The starting design is an antibody Fv against photosystem reaction center subunit H from Bradyrhizobium, or possibly one domain of it. Every structure and binding outcome here is a computed prediction, untested by experiment.

Target: MPSAKRRGAKILQEYAAAQSELIGKTVVLTDGKAGTVENVWLDELHGLRISIEGHDGRWPVSTIKLVGN

Starting design: VH: QVQLQESGPGLVEPSGTLSLTCAVSGGSIRSSAVYTWVRQTPGTGLEWIGEIELDGSTNYNPSLKSRVTISVDKSKNQFSLKLSSVIAADTAAYYCARRMINSTFFAYWGQGTLVTVSS VL: DIQMTQSPSSLSASVGDRVSITCRASQNIDYYLNWYQQKPGKAPKLLINAARYLFSGVPSRVSGSGSGTDFTLTISSLQSEDFATYYCQQNSDNTVTFGQGTKVEIK

Folding the sequences together gives this model.
Amino acid sequence: MPSAKRRGAKILQEYAAAQSELIGKTVVLTDGKAGTVENVWLDELHGLRISIEGHDGRWPVSTIKLVGN
Amino acid sequence: QVQLQESGPGLVEPSGTLSLTCAVSGGSIRSSAVYTWVRQTPGTGLEWIGEIELDGSTNYNPSLKSRVTISVDKSKNQFSLKLSSVIAADTAAYYCARRMINSTFFAYWGQGTLVTVSS
Amino acid sequence: DIQMTQSPSSLSASVGDRVSITCRASQNIDYYLNWYQQKPGKAPKLLINAARYLFSGVPSRVSGSGSGTDFTLTISSLQSEDFATYYCQQNSDNTVTFGQGTKVEIK
Repeated sequence: MPSAKRRGAKILQEYAAAQSELIGKTVVLTDGKAGTVENVWLDELHGLRISIEGHDGRWPVSTIKLVGN
Repeated sequence: QVQLQESGPGLVEPSGTLSLTCAVSGGSIRSSAVYTWVRQTPGTGLEWIGEIELDGSTNYNPSLKSRVTISVDKSKNQFSLKLSSVIAADTAAYYCARRMINSTFFAYWGQGTLVTVSS
Repeated sequence: DIQMTQSPSSLSASVGDRVSITCRASQNIDYYLNWYQQKPGKAPKLLINAARYLFSGVPSRVSGSGSGTDFTLTISSLQSEDFATYYCQQNSDNTVTFGQGTKVEIK
């Protein structure tokens, strides 16, 4: 699978804003577990998604709930 | 949460090889991340050394490229730096850091370790 | 190779002051400019991604602006915890370059 090591890290401003807002924050997943946002992904078909430290998978931003700072 | 910690000898002889390891804890080494070495001196400030992805792909600072090897060991949850043929100018604080493959910034840093190249 | 030049190299200020630090790139880097704060004996701490987006947990008195070659970090009302060295960093050309730093000292 190709990595984004090439300049694909040049991203849309909306995406950069989401990375700054979400990375490192504690959120609650739909199964009730808390986790730390690892990364934000832009999926052309599904919109913004997040990954969680220590978990496989990506969740739509709309399905998470922020838990304090 | 995810933490990075540098380790290795603090003193290296001229013309020898500087060798450091960054242990990752609170999370695993992942294909979505890029693992990085940066160094700092009062005279040169912060200087990026290079980076590695889990698949072994590397990207090095052109000014150091001929002397730098960065490697990753997922089974030990570590990545490492070797800098060969060291000189006094290689005396610096060495940091490991992580960025995500789709980002330009380093959100996680180790605490840094001083390496002195003694005359 | 892209050079990043910060100014000033140092400044003295009092609590409550508004301070601005500039960073100039030797060529166009669009918005791919990040800002860090560093205190003695500590690693750099990320403040701003992509010129203007505050990283989580960064106080709102910190802001960033600019694009292309000229970028500014502003602290609108300096607090005691803001006395530190600030660095800009680019990652637009498959390499990473930092500015030389700006030390913000108490007057």

Numbering runs sequentially along each chain, without an antibody scheme. The light chain lies along a target helix, with light Y53, F55 and S56 gathered around target S20. Heavy CDR-H3 reaches from that helix to the strand bearing target E38, N39 and W41. Heavy R30 forms a salt bridge with target E38, and heavy R98 with target E53.

## Step 1: heavy 102 and light 32

The replacements are heavy N102G and light Y32I. The asparagine hydrogen-bonds to target Y15, N39 and the V40 backbone and rests on W41, while the tyrosine lies against target K10. Predicted binding goes up, and both are carried forward.

Heavy G102 bonds to target Y15 through its backbone, light I32 has no lasting contact, and light Y53 now reaches target Q13. Glycine may let CDR-H3 settle more comfortably, but neither replacement can be credited alone.

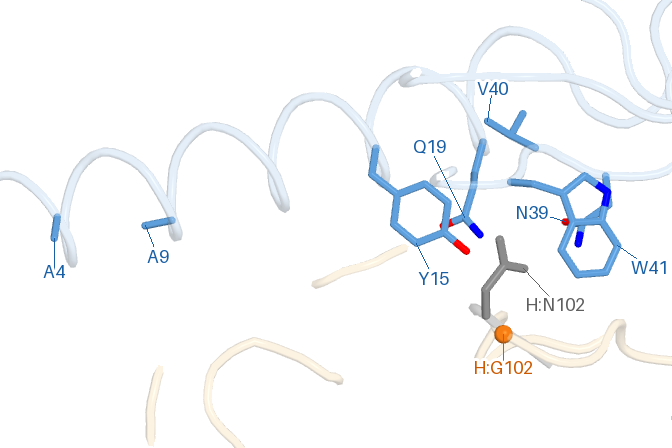
Heavy N102G near target Y15, N39, V40 and W41, with the old side chain gray, the new one orange and target residues blue. Dashes in these pictures mark polar contacts in a single prediction; the discussion ignores those that don't recur across predictions.

## Step 2: heavy 30

Heavy R30K replaces the CDR-H1 arginine that packs and pairs with target E38 and hydrogen-bonds to the H55 backbone. Modelled binding drops, so the arginine stays.

The variant cannot be placed reliably. Lysine keeps the charge, which suggests that the site also needs arginine's reach and its broad, hydrogen-bonding guanidinium group.

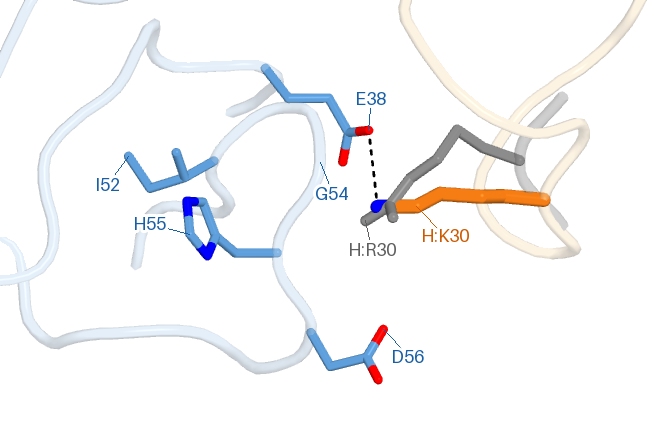
Heavy R30K beside target E38, H55 and D56.

## Step 3: heavy 98 and light 54

Heavy R98Y replaces the partner of target E53, and light L54T changes a residue that grazes target S20. The model estimates that the pair greatly diminishes binding, and neither is kept.

No dependable binding arrangement emerges. Losing the salt bridge is the likelier cause, though the threonine may contribute.

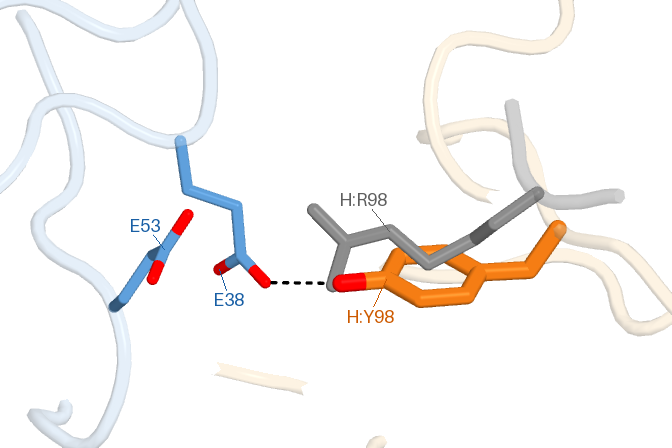
Heavy R98Y with target E38 and E53.

## Step 4: CDR-H3 and CDR-L2

This step combines heavy G102Y and F105H with light Y53F and S56N. Heavy G102 bonds to target Y15, and heavy F105 packs on target Q19 and I23. Light Y53 covers target Q13, A16 and A17, light S56 lies against target K25, and both bond to target S20 through their backbones. The model suggests affinity far lower than before, and the set is dropped.

The variant's position is uncertain. Tyrosine may crowd the space at heavy 102, and histidine may suit target I23 poorly, but the effects cannot be separated.

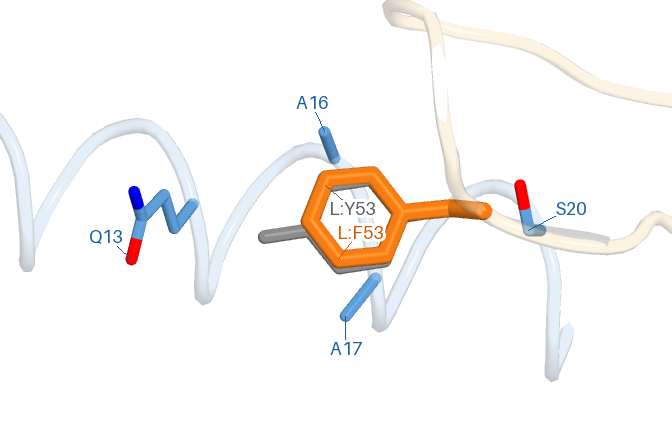
Light Y53F near target Q13, A16, A17 and S20, with the variant laid onto the earlier design's pose.

## Step 5: light 53

Light Y53F, now alone, removes the hydroxyl from the ring covering target Q13, A16 and A17. Predicted binding stays about the same, and the best design so far keeps its tyrosine.

Phenylalanine preserves the packing and the backbone bond to target S20, while light R52 gains a hydrogen bond to target Q13. The hydroxyl seems dispensable, so this replacement is unlikely to explain step 4 by itself.

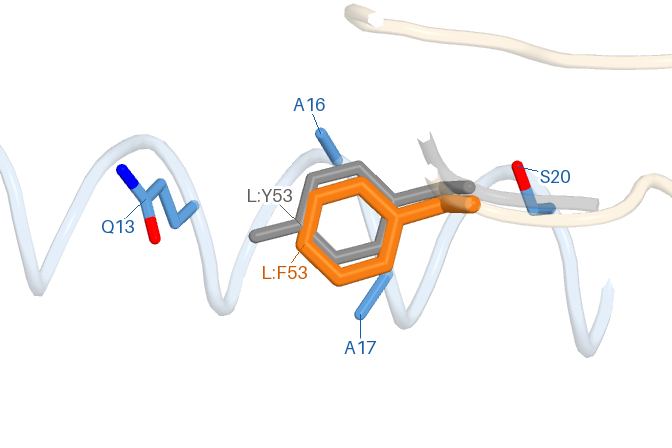
Light Y53F against target Q13, A16, A17 and S20.

## Step 6: light 31 and 55

Light Y31W enlarges a residue that just brushes target L12, and light F55N replaces a ring resting on target S20 and I23. Computed binding falls, and both are set aside.

The model offers no trustworthy pose. A small polar amide probably covers target I23 less well, although the bulky tryptophan could also be responsible.

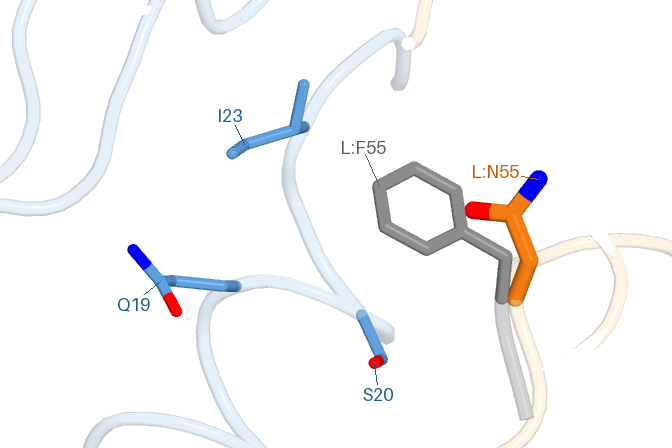
Light F55N near target Q19, S20 and I23.

## Step 7: heavy 30 and 105, light 53 and 54

Heavy R30Y and F105V come with light Y53L and L54Y. The old residues respectively pair with target E38, pack on Q19 and I23, cover Q13, A16 and A17, and skim S20. The model estimates much weaker binding, so none is kept.

Where the variant sits is unresolved. It gives up a salt bridge and aromatic packing together, and either loss could matter.

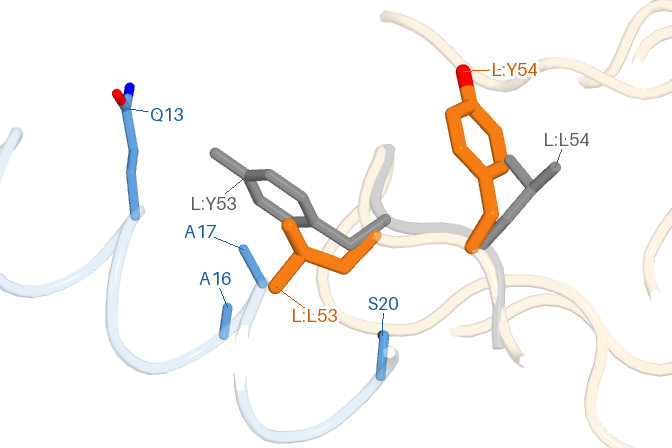
Light Y53L and L54Y near target Q13, A16, A17 and S20, with the variant laid onto the earlier design's pose.

## Step 8: heavy 101 and light 53

Heavy I101F changes a residue in faint contact with target N39 and W41, and light Y53L replaces the ring over target Q13, A16 and A17. The prediction leaves affinity lower than before, and the pair is discarded.

No clear placement results. Since phenylalanine is tolerated at light 53, a flat ring may fit the target's small alanines better than branched leucine does. Crowding at heavy 101 is also possible.

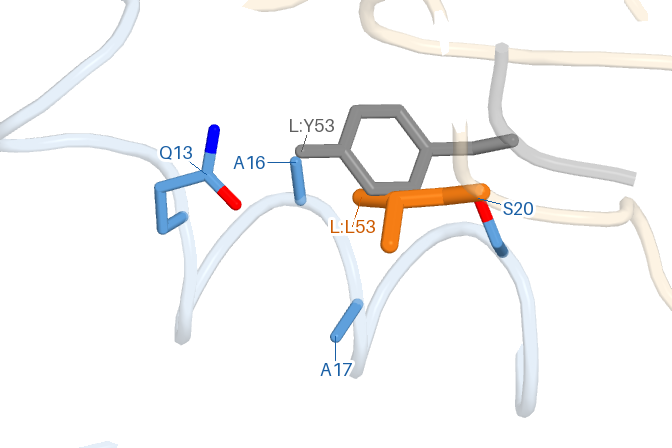
Light Y53L beside target Q13, A16, A17 and S20.

## Step 9: heavy 31

Heavy S31P replaces a CDR-H1 serine with no stable target contact. Predicted binding goes up, and the proline joins the best design so far.

Proline makes no stable contact either, so contacts do not explain the gain. It may stiffen the loop that presents heavy R30.

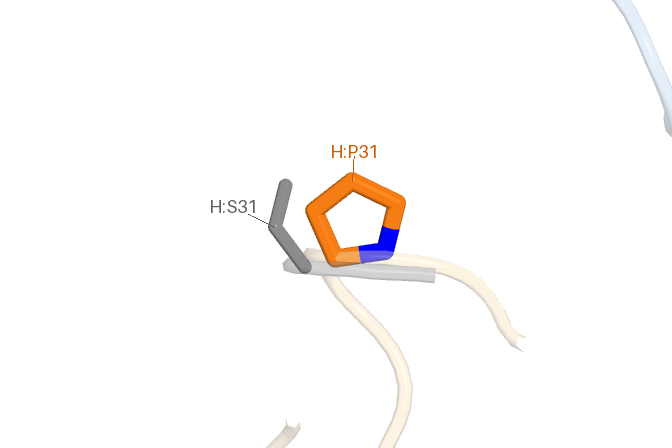
Heavy S31P, with no target residue close enough to be drawn.

## Step 10: heavy 98

Heavy R98E reverses the charge of the residue paired with target E53. Modelled binding drops steeply, and the arginine is retained.

The model cannot settle on a pose. Glutamate would face another acid, trading attraction for repulsion. Together with the tyrosine in step 3, this points to a need for positive charge here.

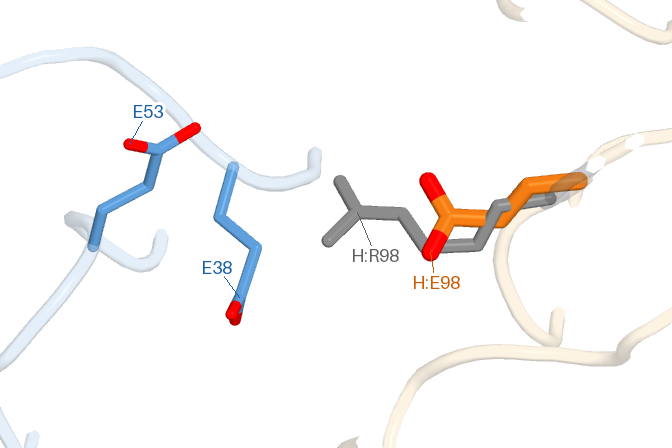
Heavy R98E facing target E38 and E53.

## Step 11: heavy 30, 32 and 108, light 55

The replacements are heavy R30G, S32G and Y108L, plus light F55S. Heavy R30 engages target E38, G54 and H55, heavy S32 touches target W41, and heavy Y108 grazes target G24, T36 and E53. Light F55 rests on target S20 and I23. The model estimates a large loss of binding, and all are dropped.

The variant has no convincing placement. Every side chain shrinks, probably stripping away contact, and the glycines may loosen CDR-H1.

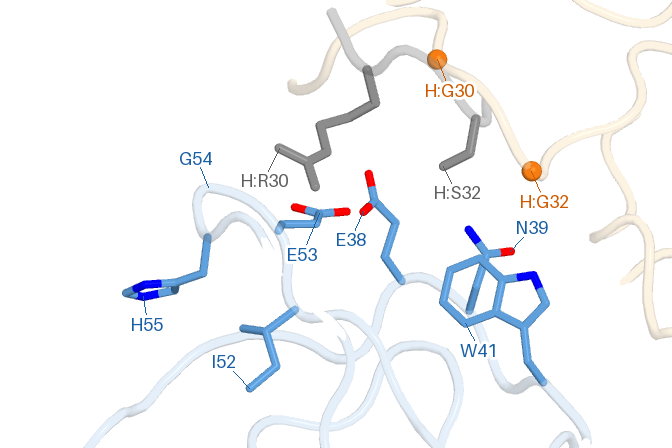
Heavy R30G and S32G near target E38, N39, W41 and H55.

## Step 12: heavy 32, 101, 103 and 107

Heavy S32N, I101P, S103N and A107P come together. Heavy S32 lies on target W41, and the heavy I101 backbone bonds to target N39. Heavy S103 only brushes target Y15, Q19 and N39, as heavy A107 does target I23. The model suggests higher affinity than before, and all are carried forward.

Heavy P101 keeps the backbone bond and packs on target W41, as heavy M100 now does. Heavy N103 hydrogen-bonds to target N39, and heavy P107 packs on target I23. Heavy N32 only skims target W41 and R58, and heavy G102 loses its bond to target Y15. The prolines plausibly shape CDR-H3 while adding nonpolar contact, though credit belongs to the group.

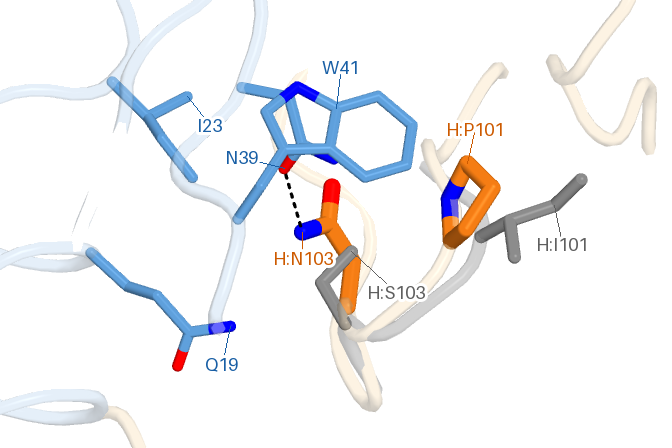
Heavy S103N and I101P among target Q19, I23, N39 and W41.

## Step 13: heavy 34 and 53

Heavy V34L and E53K change residues with no persistent target contact in the best design so far. Predicted binding goes up, and both are kept.

Neither new side chain holds a contact, leaving the gain unexplained. Better internal packing, or a more positive charge toward the target's acidic patch, might contribute.

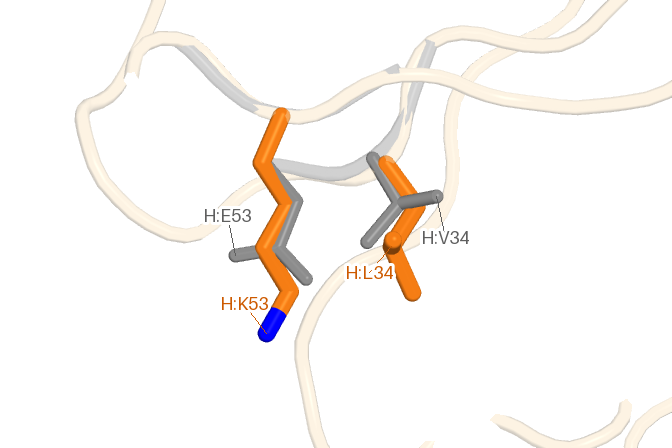
Heavy V34L and E53K, with no target residue near enough to be drawn.

## Step 14: heavy 101, 103 and 105, light 32

Heavy P101I and N103S restore the starting residues, alongside heavy F105H and light I32D. Heavy P101 and N103 bond to target N39, with the proline also on W41. Heavy F105 covers target Q19 and I23, while light I32 has no regular contact. Computed binding drops sharply, and the set is rejected.

No reliable pose is found. Undoing part of step 12 may be costly, and F105H also appears in the large loss of step 4, but neither cause is isolated.

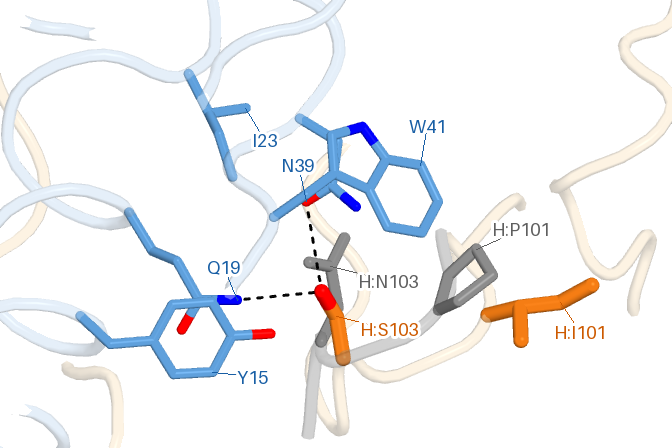
Heavy N103S and P101I near target Q19, I23, N39 and W41.

## Step 15: heavy 101, light 31, 52 and 55

Heavy P101D accompanies light Y31Q, R52F and F55Y. The proline engages target N39 and W41, light Y31 and R52 graze target L12 and Q13 respectively, and light F55 rests on target S20. The model estimates greatly diminished binding, and none is kept.

Light Y55 packs on target S20 and I23 and bonds to the I23 backbone, but heavy D101 scarcely reaches target N39 and W41, and light Q31 and F52 make no lasting contact. Heavy R30 gains packing on target G54, heavy N32 on W41, and heavy N103 a bond to Q19. Against that, heavy R30 loses a salt bridge to target D56, heavy G102 a bond to Q19, and heavy P107 its packing on I23. Aspartate may unsettle CDR-H3, outweighing the new contacts.

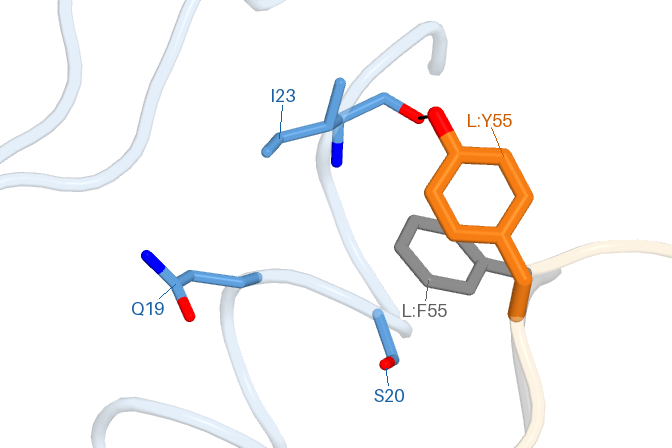
Light F55Y beside target Q19, S20 and I23.

## What the target wants

The best design overall comes from step 13. It carries heavy S31P, S32N, V34L, E53K, I101P, N102G, S103N and A107P, with light Y32I. Its predicted binding is far better than the start's, though confidence in the interface is only moderate.

Final design: VH: QVQLQESGPGLVEPSGTLSLTCAVSGGSIRPNALYTWVRQTPGTGLEWIGEIKLDGSTNYNPSLKSRVTISVDKSKNQFSLKLSSVIAADTAAYYCARRMPGNTFFPYWGQGTLVTVSS VL: DIQMTQSPSSLSASVGDRVSITCRASQNIDYILNWYQQKPGKAPKLLINAARYLFSGVPSRVSGSGSGTDFTLTISSLQSEDFATYYCQQNSDNTVTFGQGTKVEIK

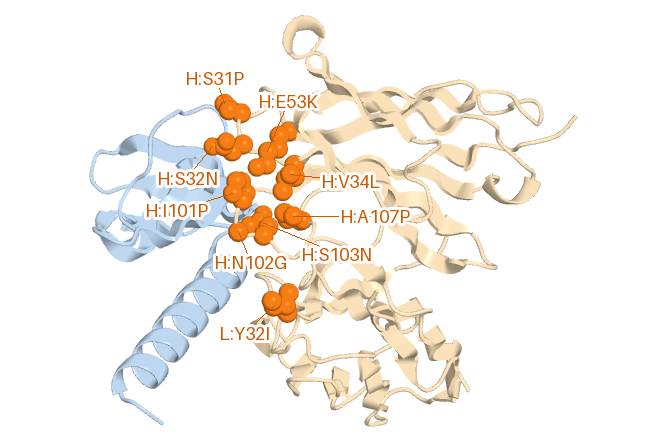
The final complex, with the target pale blue, the binder pale orange and side chains that differ from the start as orange spheres.

The predictions favor arginines facing the acidic patch: heavy R30 for target E38, D56 and the H55 backbone, and heavy R98 for target E53. These have the clearest support, since lysine at heavy 30 and glutamate at heavy 98 each lower predicted binding alone.

Along the helix, they favor tyrosine or phenylalanine at light 53 over target A16 and A17, with light N49 and S56 hydrogen-bonding around target S20. Rings at light 55 and heavy 105 cover target S20, Q19 and I23. In CDR-H3, the favored combination is heavy M100 and P101 on target W41, glycine at heavy 102, asparagine at heavy 103 for target N39, and proline at heavy 107 on target I23. Proline at heavy 31 helps without direct contact.

The predictions argue against replacing either arginine. On weaker evidence from combined replacements, they also disfavor small or polar substitutes for the contacting rings, bulk at heavy 101 or 102, and an acid at heavy 101.